Mutating a minibinder against a plant E2 ubiquitin-conjugating enzyme

The target is an E2 ubiquitin-conjugating enzyme from land plants (Embryophyta).

Target sequence: MTSSSATTRKALSKIACNRLQKELVEWQVNPPTGFKHKVTDNLQRWVIEVIGAPGTLYANETYQLQVDFPEHYPMEAPQVIFLHPAPLHPHIYSNGHICLDILYDSWSPAMTVSSVCISILSMLSSSPAKQRPEDNDRYVKNCRNGRSPKETRWWFHDDKV

Starting binder sequence: SDEEDEELLRQAERGMRLAEAGKRRAIRRYRRQPKSGRIERRFERFMRDDDEAYEELEELRRELLRRLQ

The predicted pose of the binder on its target:
């Protein structure tokens, strides 16, 4: 089935547009601490600068998140990744993908870009170590190879070895 | 079209269920965390946003049901 998701090619629903306009105003008036929304011409893709919190392993470091909105946002989660270079963290892959449940199975329409960003910064701030996930090379290789869904599924199911 | 509205209705109803489940998860997580000002502000913000999202989806659902009659 496909592909999901070349999200920047699907038009946003009216509801997604209304919600994003509301969120954009909130970011202009009251941005969450530690984040800067970088102005772009593409309203379906936000780039957000993330500043590592003082007193953490990421203090004085700055990273960028890219947020791509699906047609039916906020009923579907946005795609959120770190742009290169991604921070070293046990739940952040070297290709920028983020293993955080609210981006996937635990998404709620209650969540906003701001609340997602705060959760990501909380995840960074709580890390005891700068390291990649144990399956980083396998995961990233599967993403590059575009393997069939069946082969990709077998790989993930068997990685407990 | 009616097909688009029916899909959007399904998405709205799914979103309402996700908001309810998210609220339950947030409450359980909050009860188990050491309390700090940051944790409490984040919980309160989520609860407000959850109520707002549920209300928006509920209104969308009502409008779609009217259009589909």
């Amino acid at each position: 089935m496909t592909s999901s998701s070349a999200t920047t090619r699907k038009a946003l629903s009216k509801i997604a547009c209304n919600r994003l306009q509301k969120e954009l105003v909130e970011w202009q008036v009251n941005p969450p601490t530690g984040f800067k929304h970088k102005v772009t011409d593409n309203l379906q893709r936000w780039v957000i600068e993330v500043i590592g919190a003082p007193g953490t392993l990421y203090a004085n470091e700055t990273y960028q998140l890219q947020v791509d909105f699906p047609e039916h946002y906020p009923m579907e989660a946005p795609q959120v990744i770190f742009l290169h270079p991604a921070p070293l963290h046990p739940h952040i892959y070297s290709n920028g993908h983020i293993c955080l449940d609210i981006l996937y199975d635990s998404w709620s329409p209650a969540m906003t870009v701001s609340s997602v960003c705060i959760s990501i910064l909380s995840m960074l701030s709580s890390s005891p170590a700068k390291q990649r996930p144990e399956d980083n090379d396998r995961y990233v290789k599967n993403c590059r190879n575009g393997r069939s869904p069946k082969e990709t599924r077998w790989w993930f199911h068997d990685d407990k070895v | 079209s009616d097909e688009e509205d029916e899909e959007l209705l399904r998405q709205a109803e799914r979103g309402m269920r996700l908001a309810e489940a998210g609220k339950r998860r947030a409450i359980r997580r909050y009860r188990r965390q050491p309390k700090s000002g940051r944790i409490e502000r984040r919980f309160e913000r989520f609860m407000r946003d959850d109520d707002e999202a549920y209300e928006e989806l509920e209104e969308l659902r009502r409008e779609l049901l009217r259009r589909l009659q």

Every structure and outcome here is a computed prediction, with no experimental affinity measurement behind it.

1. The first design combines F46I and D50Y in the binder's helix 2, and predicted affinity is lower than for the starting sequence, which remains the running best. Originally, F46 rests against the target's A110 and M111, while D50 also contacts A110. The mutant cannot be placed reliably on the target, so its contacts are unknown. Losing a broad aromatic face could cost packing, and a tyrosine could crowd the same patch, but this pairing cannot separate the two effects.

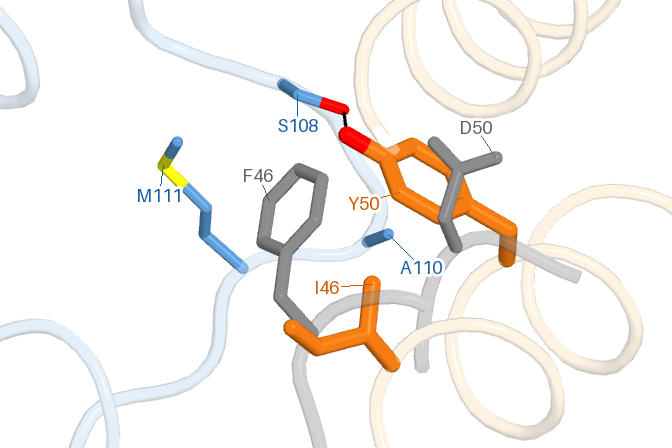
F46I and D50Y near the target's S108, A110 and M111, with old side chains in gray, new ones in orange and target residues in blue. Dashes in these pictures mark polar contacts in a single prediction; the text follows the consensus of the predictions, so the two can differ.

2. With R25Q in helix 1, predicted affinity falls sharply, and the mutation is dropped. The binder's R25 lies against the target's S106 and hydrogen-bonds to its backbone. With glutamine, no dependable binding mode emerges. Glutamine can donate hydrogen bonds too, but it is shorter and uncharged, so arginine's reach or charge is probably what suits this loop.

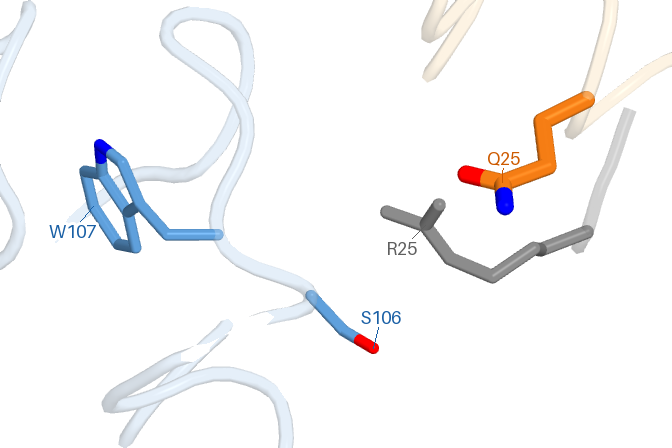
R25Q beside the target's S106 and W107.

3. E52K, in helix 2, ranks lower than the starting design and is not kept. The binder's E52 forms a salt bridge with the target's K22. The mutant's position on the target is uncertain, but the chemistry suggests a cause: reversing the charge replaces an attraction with a likely repulsion between lysines.

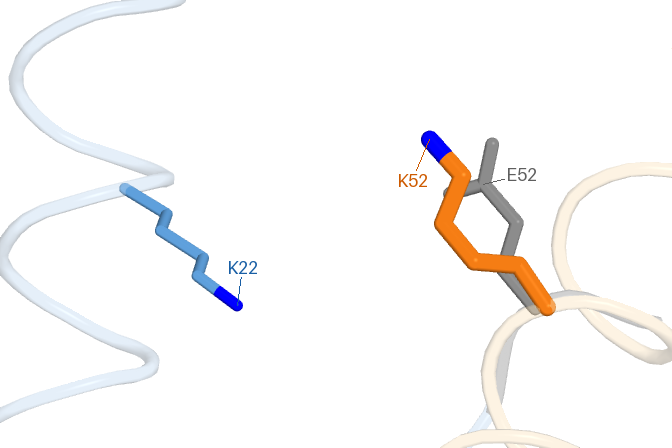
E52K and the target's K22.

4. L8E, near the start of helix 1, gives a much higher predicted affinity and becomes the running best. The leucine only grazes the target's I15, H72 and M75, whereas the glutamate settles against the target's K14. An acidic side chain plausibly suits that basic neighbor, although the modelled contact is packing rather than a salt bridge. Other contacts change too. The binder's R14 gains a salt bridge with the target's E76 and the binder's L18 reaches the target's M75, while A53 and L57 on helix 2 lose touch with the target's P109. The benefit may therefore come partly from how the whole binder sits.

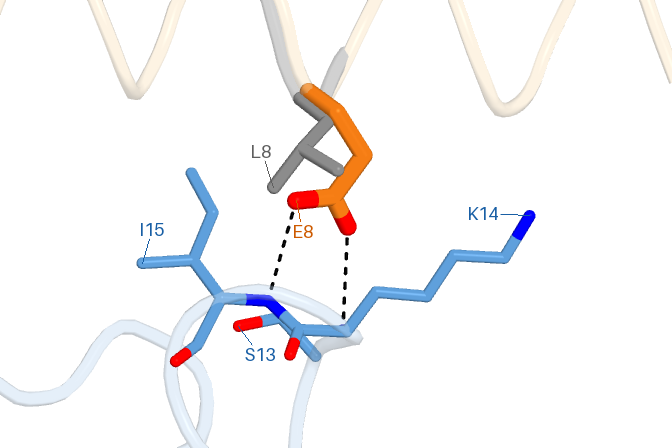
L8E with the target's S13, K14 and I15, the old binder laid onto the new pose.

5. Adding G22L to the L8E design makes predicted affinity drop steeply, so the glycine stays. This helix 1 position makes only faint contact with the target's S108, and the leucine version has no well-defined placement. A glycine with little contact can look like an empty spot to fill, but having no side chain may be what lets the helix approach the loop so closely.

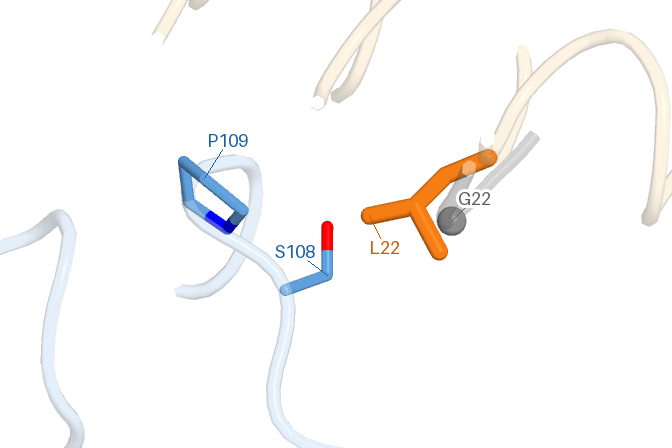
G22L next to the target's S108 and P109.

6. D49I, in helix 2, ranks far below the running best and is discarded. The aspartate just brushes the target's A110, and the isoleucine makes fuller contact with it. Meanwhile, the binder's R14 trades its salt bridge with the target's E76 for a hydrogen bond to the backbone of the target's M75. That trade may contribute, though it does not clearly explain so large a loss. An added hydrophobic contact does not guarantee a better prediction.

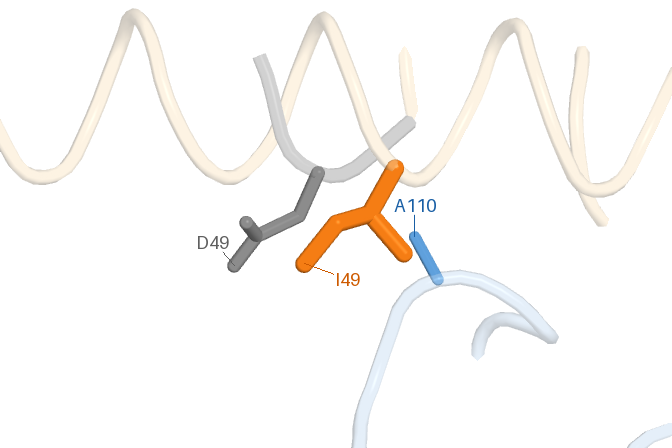
D49I and the target's A110.

7. R29S, in helix 1, leaves predicted affinity essentially unchanged, and the running best keeps its arginine. The binder's R29 forms a salt bridge with the target's D101, while serine makes no lasting contact with the target. This bridge seems to contribute little on balance, perhaps because the attraction only just repays the cost of taking charged groups away from water.

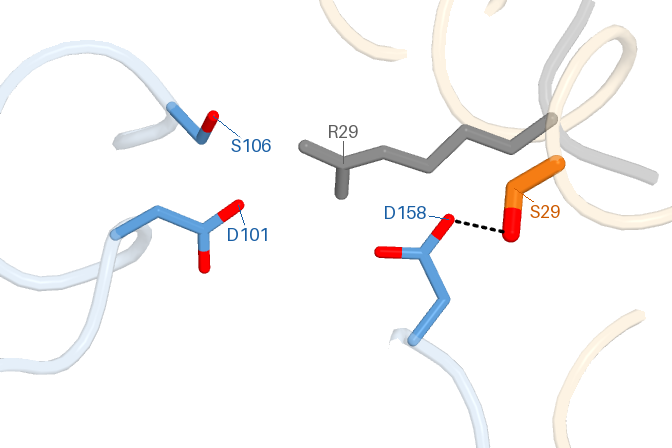
R29S with the target's D101, S106 and D158.

8. The next design pairs R14Q in helix 1 with F46M in helix 2. Predicted affinity is much lower, and neither mutation is kept. In the running best, R14 lies along the target's M75 and E76 and forms a salt bridge with the latter, while F46 covers the target's S108 and A110. The double mutant finds no reliable fit. Glutamine gives up length and charge, and methionine swaps a rigid ring for a flexible chain, so either could be responsible.

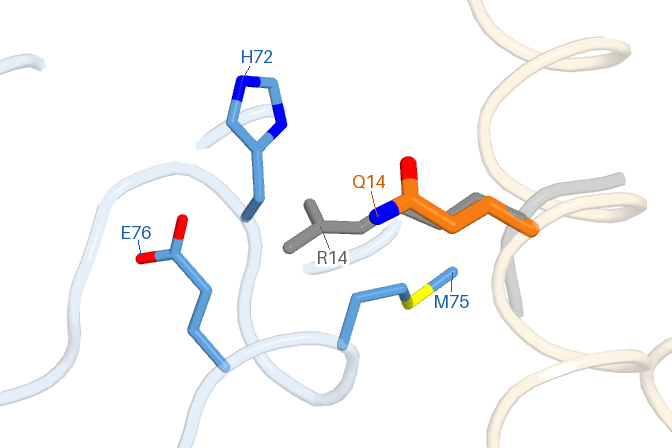
R14Q beside the target's H72, M75 and E76.

9. Q11N shortens a helix 1 side chain by one methylene group, and predicted affinity falls a long way, so the glutamine is retained. The binder's Q11 sits against the target's H72, but asparagine only skims H72 and nearby M75. The binder's L18 also loses the target's M75, while the binder's A53 regains the target's P109, reversing part of the rearrangement seen with L8E. Since the amide group is the same, the likely causes are shorter reach and asparagine's weaker preference for helices.

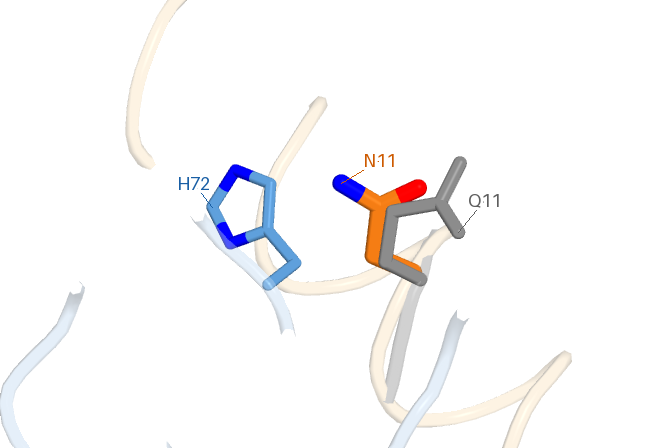
Q11N and the target's H72, the old binder laid onto the new pose.

10. A12W and L18Y together, both in helix 1, rank much lower and are set aside. Beforehand, A12 is only marginally in contact with the target's I15, and L18 nestles against the target's M75 and P109. The prediction does not settle on a binding mode for the mutant. Two large aromatics on this helix may be more than the interface can accommodate, though the blame cannot be assigned to either one.

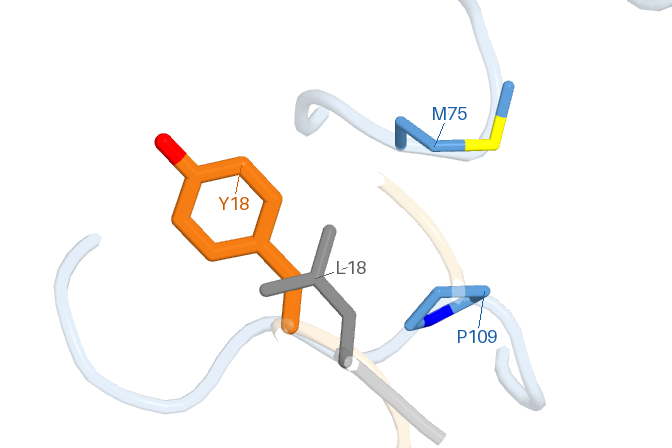
L18Y near the target's M75 and P109, the variant laid onto the earlier design's pose.

11. With R29L in helix 1 and D50E in helix 2, predicted affinity is far lower, leaving the L8E design as the running best. Position 29 exchanges its salt bridge with the target's D101 for contact with the target's W154. The binder's E50 keeps the aspartate's contact with the target's A110 and adds a hydrogen bond to the target's S108. The whole binder shifts: its R38 and R42 hydrogen-bond to the backbone of the target's D159 and V161, respectively, and its F46 comes away from the target's A110. Because R29S was tolerated, the missing salt bridge is unlikely to be the explanation. More plausibly, the new contacts come with a poorer overall fit.

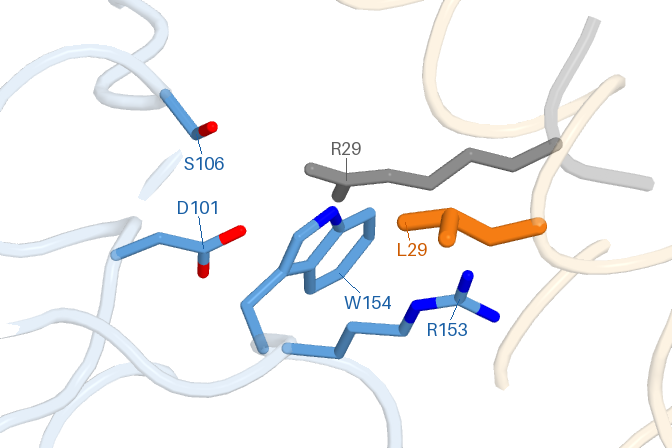
R29L with the target's D101, S106, R153 and W154.

12. Combining E8Y and G15F in helix 1 lowers predicted affinity greatly, and both are dropped. The binder's E8 had been against the target's K14, and the binder's G15 had been at the very edge of contact with the target's M75 and P109. The mutant's placement is too uncertain to read contacts from. It removes the glutamate that helped earlier and puts a phenyl ring where there may be little room, and either change could hurt.

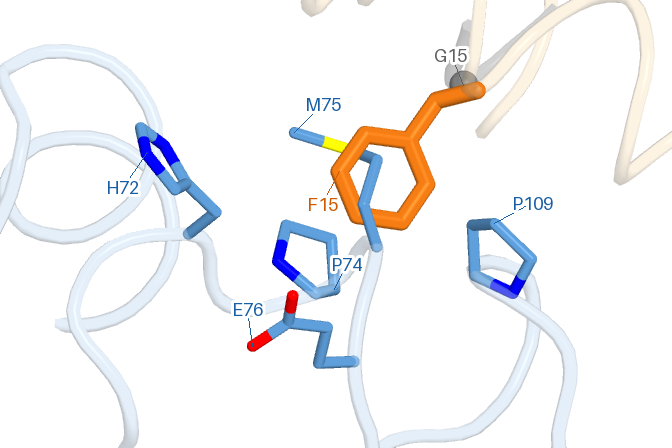
G15F among the target's H72, P74, M75, E76 and P109, the variant laid onto the earlier design's pose.

13. Combining R14W in helix 1 with E52D in helix 2 raises predicted affinity, and both carry forward in the new running best. Tryptophan gives up arginine's salt bridge with the target's E76, but it still lies against the target's M75 and E76 and extends to H72. Position 52 has no persistent target contact in either design, so the bridge it made at the start is already gone. The broad indole ring is thus the likelier source of the gain, although it is never tested alone. Position 14 evidently can do without a positive charge, at least when it offers enough packing surface.

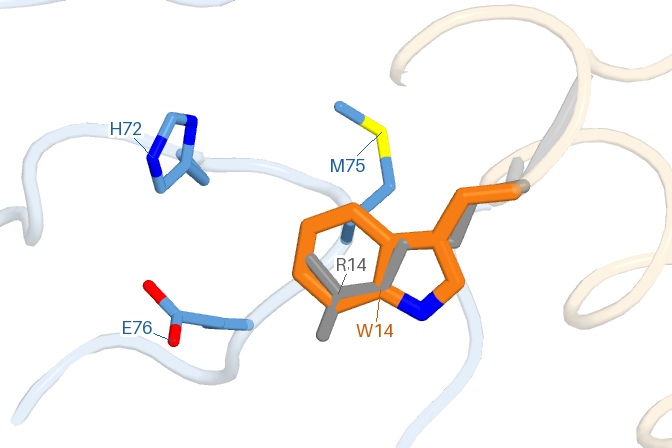
R14W with the target's H72, M75 and E76.

14. A12L in helix 1 plus E56D in helix 2 ranks well below the new running best, and neither is adopted. Locally, little looks amiss: L12 makes firmer contact with the target's I15 than alanine did, and D56 preserves the glutamate's salt bridge with the target's K22. The binder's A19 also gains contact with the target's P109. However, the binder's E8 leaves the target's K14, and the binder's W14 loses the target's H72 and M75. The bulkier leucine might prop helix 1 away, or the shorter acid might tug the binder out of position.

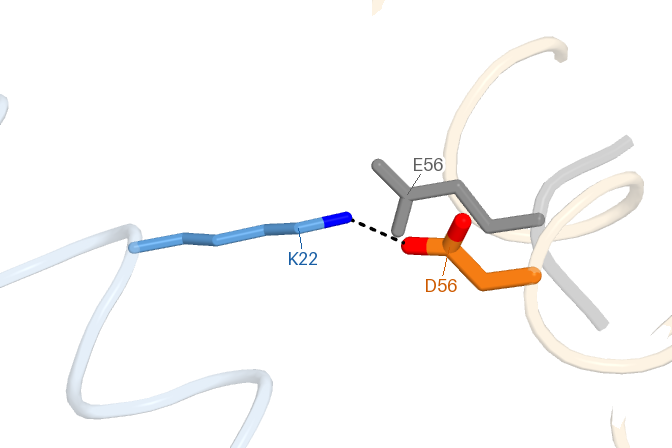
E56D and the target's K22.

15. Predicted affinity rises with A19L in helix 1, and this design becomes the running best. Alanine scarcely reaches the target's S108 and P109, while leucine fits against P109 and A110. The binder's Q11 loses its contact with the target's H72, so that contact appears dispensable here. Proline and alanine offer a small nonpolar surface, and leucine seems to have the size to cover it without displacing the main contacts.

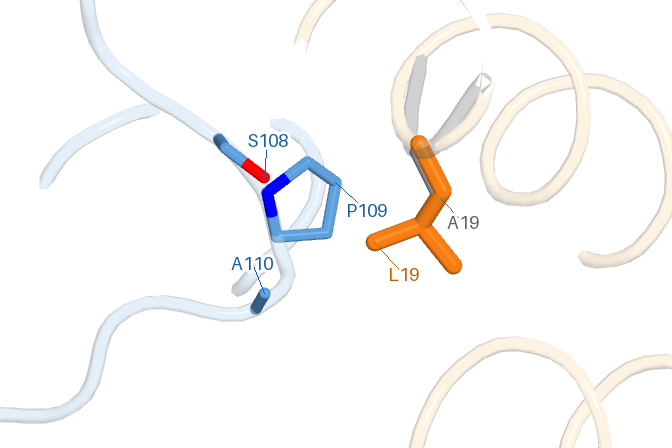
A19L beside the target's S108, P109 and A110.

16. L18K, at the neighboring binder position, has a lower predicted affinity and is not carried forward. Lysine contacts the target's M75 and P109 just as leucine does. The binder's Q11 even regains the target's H72, and the binder's L57 reaches the target's M75, so the contacts alone do not explain the loss. Probably lysine's hydrocarbon stem stands in for some of the leucine, while its charge is poorly suited to these nonpolar neighbors.

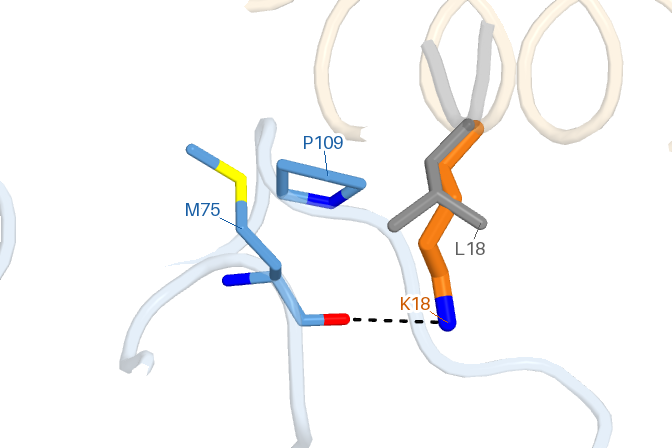
L18K with the target's M75 and P109.

17. With L18V, predicted affinity is much lower, and the running best keeps its leucine. Valine still touches the target's P109 but no longer reaches M75, and the binder's R25 stops resting against the target's S106. Valine is shorter and less favorable in a helix, and either trait could matter. Taken with the milder loss for lysine, this suggests that spanning both target residues counts for more than simply being hydrophobic.

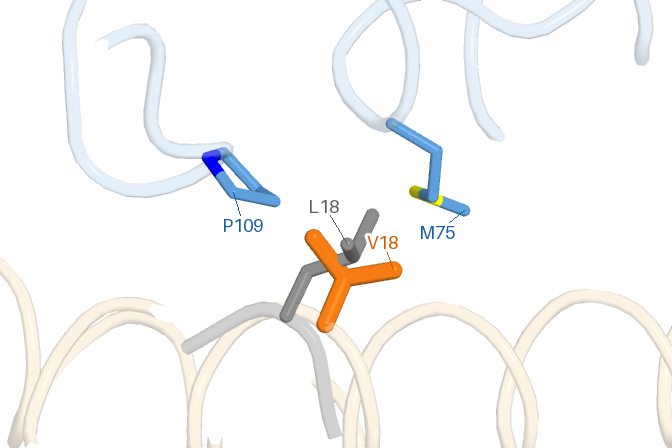
L18V with the target's M75 and P109.

The best design overall is the one from paragraph 15, carrying L8E, R14W, A19L and E52D. It ranks far higher than the starting design, and its interface is predicted with confidence.

Final binder sequence: SDEEDEEELRQAEWGMRLLEAGKRRAIRRYRRQPKSGRIERRFERFMRDDDDAYEELEELRRELLRRLQ

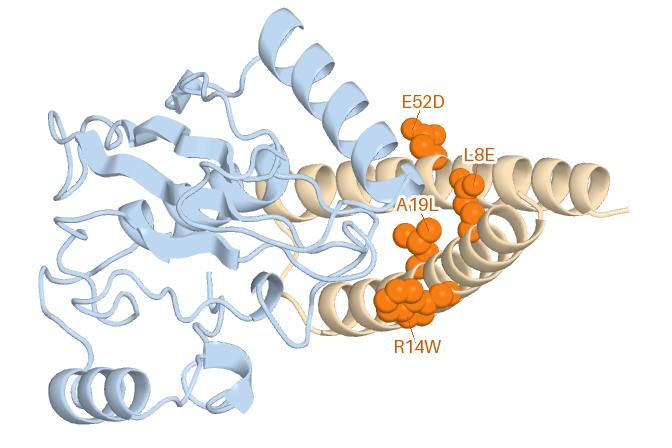
The final complex, with the target in pale blue, the binder in pale orange and the side chains that differ from the start as orange spheres.

For this target, the predictions favor a helix 1 that covers the loops around the target's M75 and P109. On the binder, that means glutamate at 8 against the target's K14 and I15, and probably a broad aromatic at 14 across H72, M75 and E76. It also means leucine at 18 spanning the target's M75 and P109, and leucine at 19 over P109 and A110. Position 11 does better with glutamine than asparagine. Position 25 favors arginine, which in the final model lies against the target's S106 and hydrogen-bonds to the backbone of W107.

Helix 2 supplies the rest, with less direct evidence. Its F46 covers the target's S108, A110 and M111, and both designs that replace it rank lower, though each has a second mutation. The binder's E56 pairs with the target's K22, and its L60 meets the target's I15. Its R42, never mutated, engages the target's S122 and D159. The binder's R67 sits near the like-charged K14 of the target, a possible weakness that remains untested.

The predictions disfavor bulk at binder position 22 and, on the evidence of paired mutations only, at 12 and 15. They also disfavor a short or charged side chain at 18, isoleucine at 49 and, in the starting design, lysine at 52. The salt bridge from binder position 29 to the target's D101 appears optional. Overall, they favor added contact only where it leaves the core packing in place.